# Mutating a nanobody against an antibiotic biosynthesis monooxygenase

The starting design was a 126-residue nanobody with no reliably predicted position on its target, an antibiotic biosynthesis monooxygenase from Actinomycetota (possibly one domain of it). All structures and binding effects described here were computed, and none was measured experimentally.

Target sequence: MLIVAGHLVLDPEDRDAHIVASTAAVRLARQAPGCLDFAVSADPVDLTRVNVFERWARAEDLDAFRATSGDPDDEPVDFSRIRHFEIEQYSIQDRSQRR

Starting nanobody: QVQLVESGGGLVQAGGSLRLSCAASGRAFSDYNFGWFRQAPGKEREIVGAIIRYGNWTYYADSVRGRVTISRDYAQNTVYLQMNSLKPEDTAVYYCAANRLNTIDPEDLFPEQEYWGQGTQVTVSS

Computed backbone of the complex, before any changes:
């Protein structure tokens, strides 16, 4: 199981537009095979921060989704507004195996 | 640990096209940003563009914007640089590089590469 989690940092005036622009990608991801969770959310405290959480059954499912997301140049999200990001991928063992 | 091998370089006439490939081996291909760099004889190495590990976001240097496209194939663990409308000033050795930085700013990406390929020559004749 793969988790992708962290945050993006934008100027406060750009943050909400980024979330709206992400809507199509979020809908597509949630319909993708192996997607267990996919969220892009405004931080309730920090106006510069967008929180990201994804959960995928297998790393191959994420890879397949990214391969079918279309041309990067056609993305509705304006990446030039992102100042930086702190997003990591974590390979997670089944919790029932850790007991 | 990633090993990078570039291919697809060669001689092409001005106005032509080439597609360079960077085959990556090792774990966690999706954990890395990939950059394409070039170095002409007697010049400093410069960024051509990059593809960011989150969302497949791309950056292109102004000198090549509109003429190049970076993409990645997760099934083949390969990053591509499609170059069109080539000019003699595009003549250089082209390098693939990888990092795990959390930035889109090319000034932060330039010196912070974890892995480099050995390069592939592109020569554009007038």
């Amino acid at each position: 199981m793969l988790i992708v989690a962290g945050h993006l940092v934008l100027d406060p005036e750009d943050r909400d537009a980024h979330i709206v622009a992400s809507t199509a990608a979020v809908r597509l991801a949630r319909q993708a095979p192996g997607c267990l969770d996919f969220a892009v959310s405004a931080d309730p405290v920090d106006l510069t921060r967008v929180n990201v959480f994804e959960r995928w059954a297998r790393a191959e499912d994420l890879d397949a989704f990214r391969a079918t997301s279309g041309d990067p140049d056609d993305e509705p999200v304006d990446f030039s507004r992102i100042r930086h990001f702190e997003i990591e991928q974590y390979s997670i063992q089944d919790r029932s195996q850790r007991r | 640990q990633v090993q990078l091998v570039e291919s697809g370089g060669g001689l092409v006439q001005a106005g032509g096209s080439l597609r360079l490939s960077c085959a990556a081996s090792g774990r966690a291909f999706s954990d890395y940003n990939f950059g394409w760099f070039r170095q002409a004889p007697g010049k400093e190495r410069e960024i051509v563009g990059a593809i960011i590990r989150y969302g497949n976001w791309t950056y292109y240097a102004d000198s090549v914007r509109g003429r190049v496209t970076i993409s990645r194939d997760y099934a083949q663990n390969t990053v591509y640089l499609q170059m069109n409308s080539l000019k003699p000033e595009d003549t250089a050795v082209y390098y693939c590089a990888a990092n795990r930085l959390n930035t889109i700013d090319p000034e932060d990406l330039f010196p912070e590469q974890e892995y480099w390929g050995q390069g592939t020559q592109v020569t554009v004749s007038s």

Residues are numbered sequentially along each chain, without an antibody numbering scheme.

1. The first design carried T103N in CDR3, where Thr103 had no dependable contacts to describe. Predicted affinity rose, and this became the current lead. The nanobody now had a defined pose, with Asn103 against target His84. A short polar side chain without threonine's branch near the backbone may have suited this target strand.

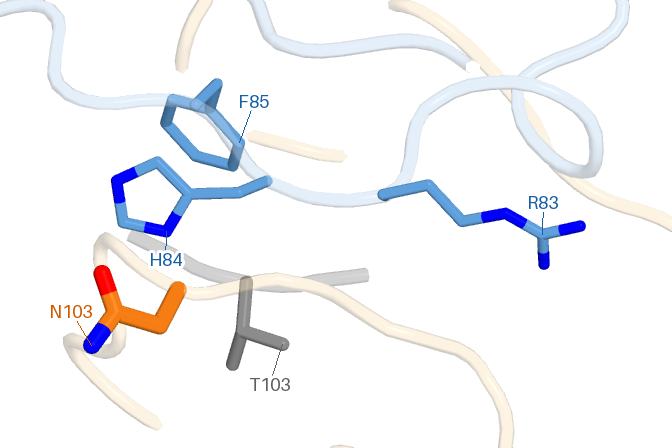
T103N beside target Arg83, His84 and Phe85, with the old side chain gray, the new one orange and target residues blue. In every panel, a dashed line is a polar contact in that particular model; some don't hold up in repeat predictions, and the text doesn't count them.

2. P106L replaced a CDR3 proline that grazed target Ile82. Predicted affinity was essentially unchanged, so proline stayed. Leu106 rested on target Phe85, but a backbone hydrogen bond between binder Thr58 and target Phe79 disappeared. The gain and loss may have cancelled.

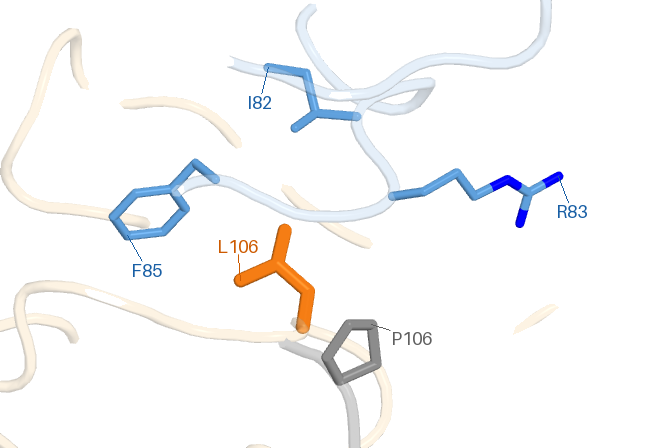
P106L near target Ile82, Arg83 and Phe85, with the old binder laid onto the new pose.

3. N102K altered a CDR3 asparagine that lay against target Glu86 and Glu88 and hydrogen-bonded to the latter. The design ranked worse and could not be placed with confidence. Although lysine's charge complements glutamate, its length may have been awkward so close to the strand.

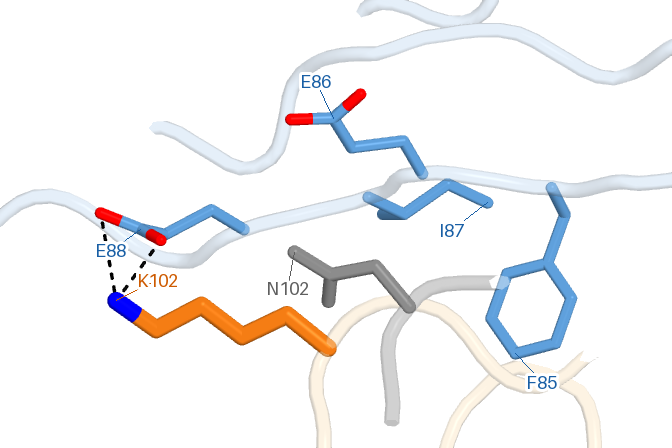
N102K beside target Phe85, Glu86, Ile87 and Glu88.

4. N103L exchanged the asparagine on target His84 for a hydrophobic residue of similar size. This was predicted to weaken binding. No dependable pose remained, suggesting that polarity mattered here as well as shape.

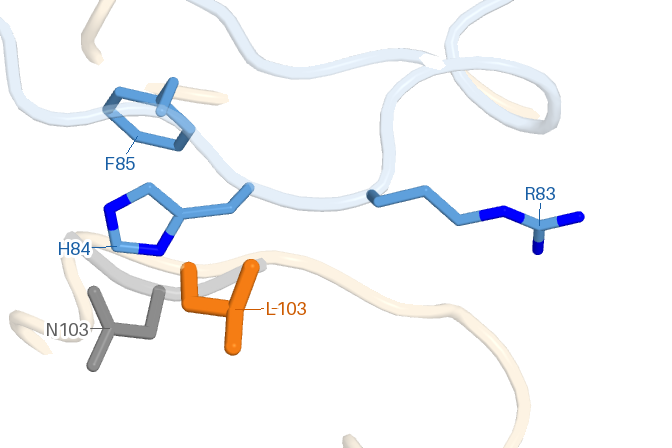
N103L laid onto the earlier design's pose, near target Arg83, His84 and Phe85.

5. In CDR2, N56D put a negative charge where asparagine had lightly touched target Arg66. Predicted affinity fell. The pose became uncertain, giving no evidence of a salt bridge to the arginine and no contacts to explain the decline.

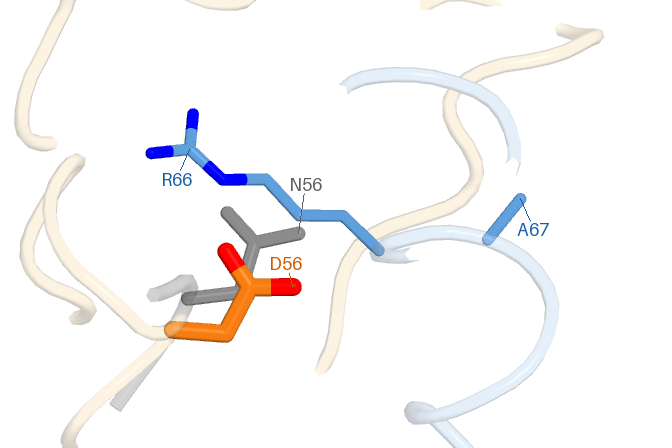
N56D beside target Arg66 and Ala67.

6. N102T substituted threonine for the asparagine contacting target Glu86 and Glu88. The design ranked level with the current lead and was not retained. Thr102 lay against target Glu88 and made a backbone hydrogen bond with target Ile87, while binder Ser30 gained a hydrogen bond to target Asp63. Another compact polar residue apparently served about equally well.

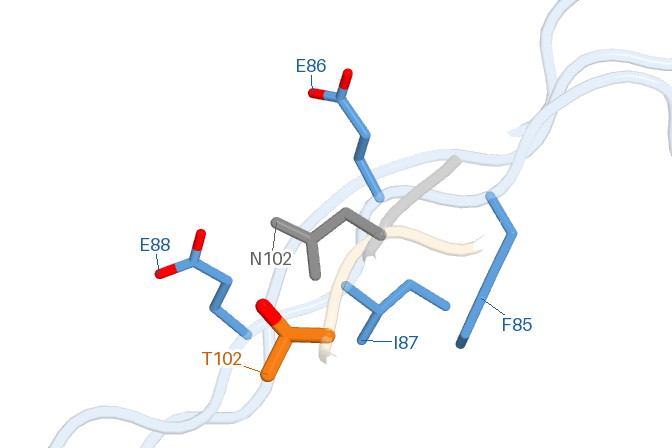
N102T with target Glu86, Ile87 and Glu88.

7. N33M changed a CDR1 asparagine in marginal contact with target Phe85. Predicted affinity was lower, and the nanobody had no reliable placement. So faint an original contact did not explain the result, though asparagine may have helped shape the binder's loops.

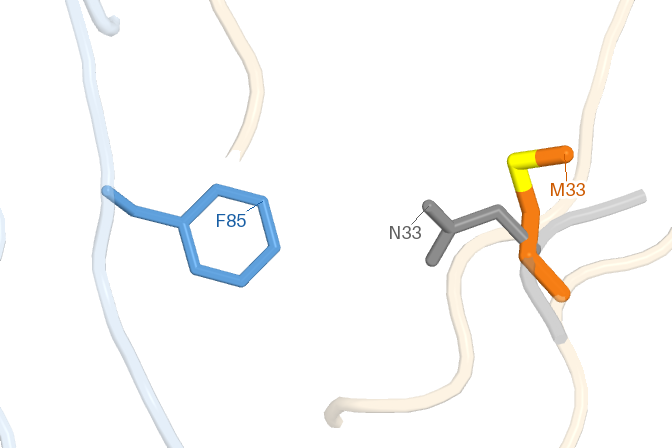
N33M near target Phe85.

8. N56Y introduced an aromatic ring at the asparagine bordering target Arg66. The design ranked worse, with no trustworthy pose. Since aspartate had also fared poorly, this part of CDR2 seemed to prefer a small, neutral residue.

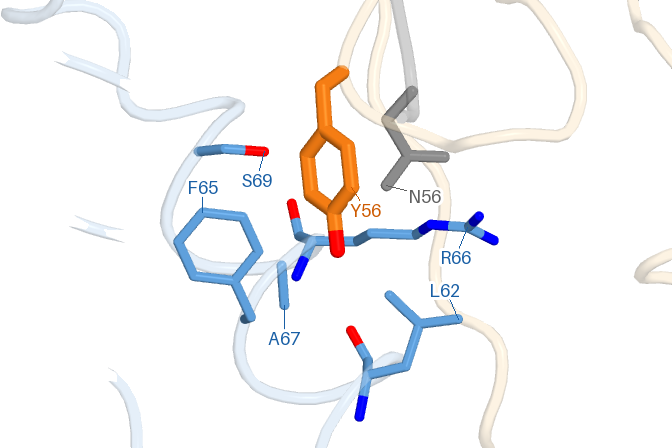
N56Y laid onto the earlier design's pose, near target Phe65, Arg66 and Ala67.

9. G55R added a long, positive side chain to CDR2, where glycine had just reached target Arg66. The mutation was predicted to strengthen binding and joined T103N in the current lead. Arg55 brushed target Ala25, Phe38, Glu54 and Arg66, and binder Ser30 gained a hydrogen bond to target Asp63. Wider reach may have helped, although the arginine's contacts were all light.

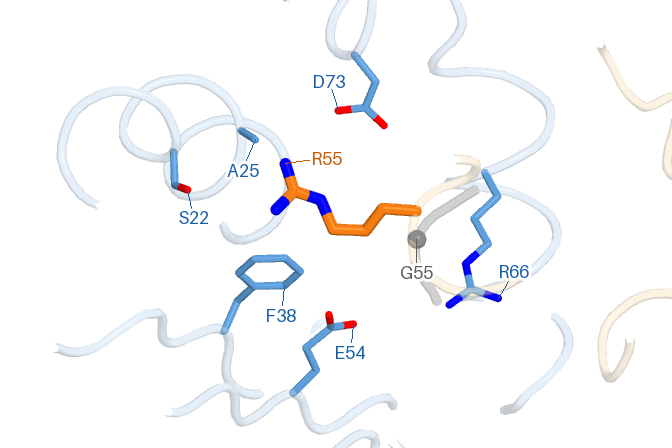
G55R among target Ala25, Phe38, Glu54 and Arg66.

10. N103D made an acid of Asn103, which in the current lead sat against target Glu86. Predicted affinity held roughly steady, and asparagine was kept. Asp103 preserved that contact despite the like charges, while binder Pro106 lost its packing with target Arg83. Short length and polarity seemed more important here than neutrality.

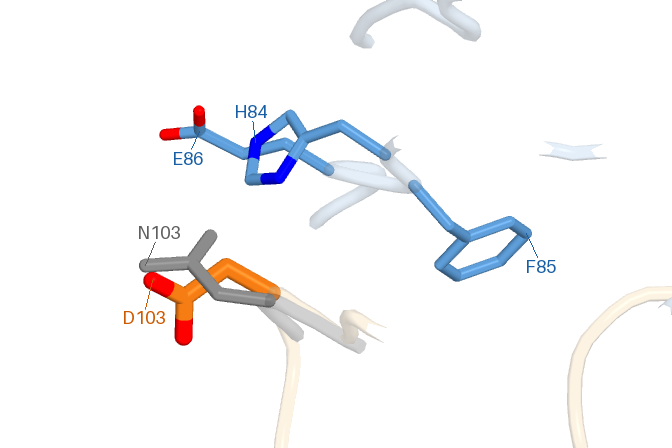
N103D beside target His84, Phe85 and Glu86.

11. I104F enlarged a CDR3 isoleucine that packed against target Phe79 and Phe85 and shared a backbone hydrogen bond with the latter. Predicted affinity was higher, and the mutation entered the current lead. Phe104 kept all these interactions, and its ring plausibly fitted the two target rings better. The gain came even though binder Tyr54 lost contact with target Val52 and binder Arg53 approached the similarly charged target Arg66.

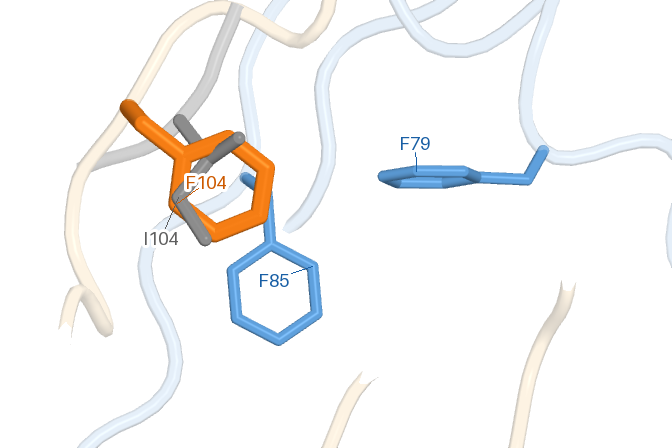
I104F with target Phe79 and Phe85.

12. P106W replaced a proline that by now nestled against target Phe79, Ile82 and Arg83. Predicted affinity fell. Trp106 only skimmed the first two, although binder Tyr54 regained target Val52. Leucine had been tolerated in an earlier lead, so excess bulk was a likelier cause than a strict need for proline.

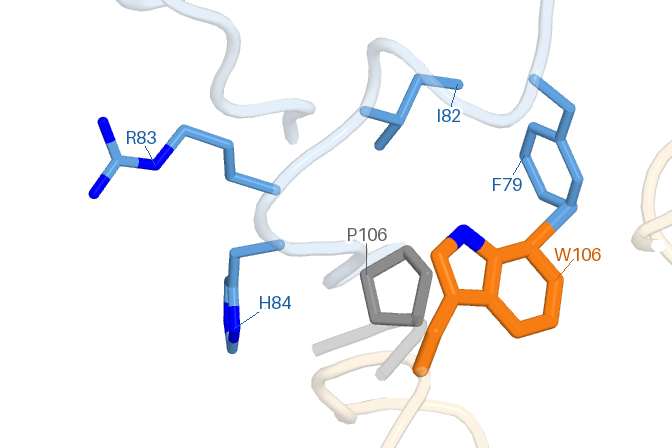
P106W near target Phe79, Ile82 and Arg83.

13. W57I shrank a CDR2 tryptophan that spanned target Leu8, His18, Val77, Phe79, Ile82 and Phe85. The design ranked far worse. Ile57 reached only target Phe79 and Ile82, and hydrogen bonds were lost from binder Tyr54 to target Glu54 and from binder Asn56 to the backbone of target Arg66. New contacts, including a hydrogen bond from binder Arg55 to target Ser22, did not compensate. The broad indole ring probably anchored the loop across a patch that isoleucine could not cover.

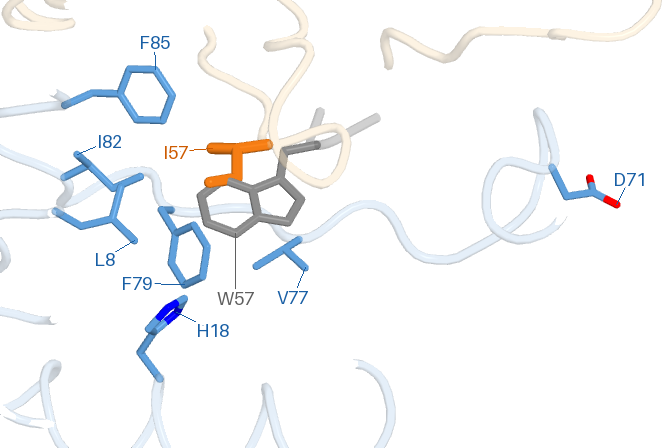
W57I among target Leu8, His18, Val77, Phe79, Ile82 and Phe85.

14. Y54K placed lysine in CDR2, where tyrosine had hydrogen-bonded to target Glu54 and leaned on target Phe85 and Ile87. Predicted affinity fell sharply, and no convincing pose emerged. Lysine could in principle pair with the glutamate, but it presumably could not replace the ring's packing.

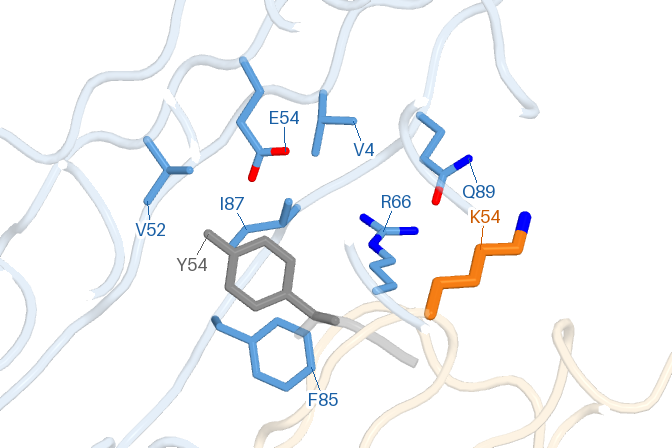
Y54K near target Glu54, Phe85 and Ile87.

15. N103R swapped the asparagine resting on target Glu86 for a long, positive residue. This was predicted to weaken binding. Arg103 contacted target His84 and Glu86, and binder Arg53 traded its like-charge approach to target Arg66 for a backbone hydrogen bond. However, binder Tyr54 lost its hydrogen bond to target Glu54, and binder Pro106 no longer packed against target Phe79. Accommodating arginine may have shifted more valuable contacts.

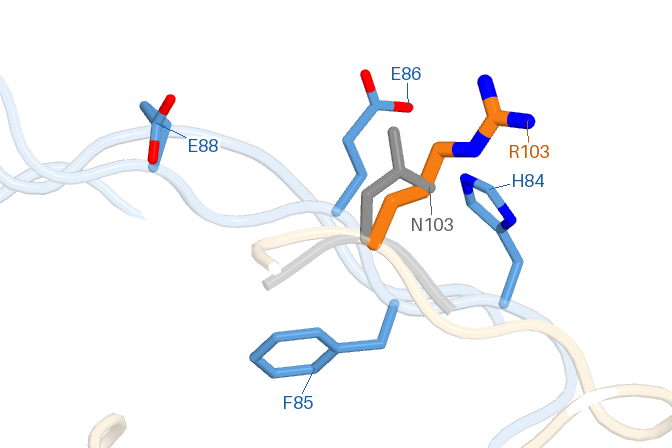
N103R beside target His84, Glu86 and Glu88.

16. S30T added a methyl group to a CDR1 serine in glancing contact with target Asp63. Predicted affinity was about the same, and the current lead stood. Thr30 met the aspartate more fully, but extra packing against a charged side chain apparently offered little.

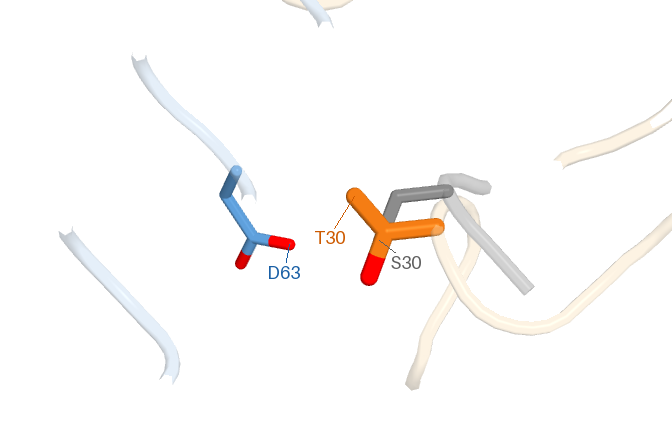
S30T beside target Asp63.

The best design overall carried G55R/T103N/I104F and ranked far better than the start, although its interface was predicted with only moderate confidence.

Final nanobody: QVQLVESGGGLVQAGGSLRLSCAASGRAFSDYNFGWFRQAPGKEREIVGAIIRYRNWTYYADSVRGRVTISRDYAQNTVYLQMNSLKPEDTAVYYCAANRLNNFDPEDLFPEQEYWGQGTQVTVSS

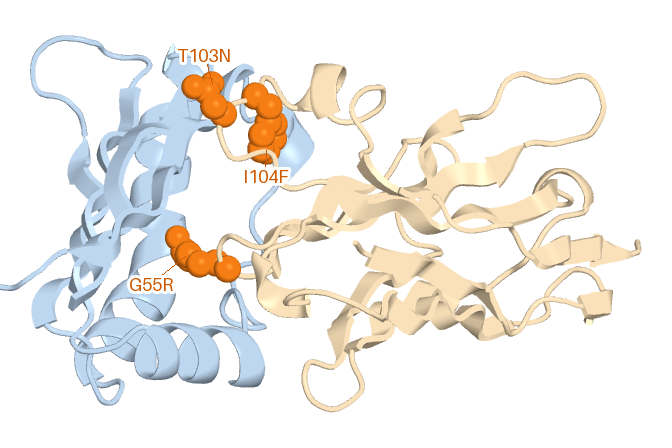
The final complex, with the target pale blue, the binder pale orange and side chains that differ from the start as orange spheres.

The predictions favored aromatic side chains over the target's hydrophobic surface around Phe79, Ile82, Phe85 and Ile87. Binder Trp57 supplied broad coverage, Tyr54 combined ring packing with a hydrogen bond to target Glu54, and Phe104 met both target phenylalanines. Beside this core, the binder did better with arginine than glycine at position 55, where it finally rested on target Phe38.

Along the target strand from His84 to Glu88, the predictions favored backbone hydrogen bonds from CDR3 and short polar side chains: asparagine or threonine at binder position 102, and asparagine or aspartate at 103. They also favored keeping binder Asn33 and Asn56, with a modestly sized residue at 106. The changes to avoid, by these predictions, were removing the binder's rings at 54 and 57, placing leucine at 103 or tryptophan at 106, and putting long positive side chains at 102 or 103, even with target glutamates close by.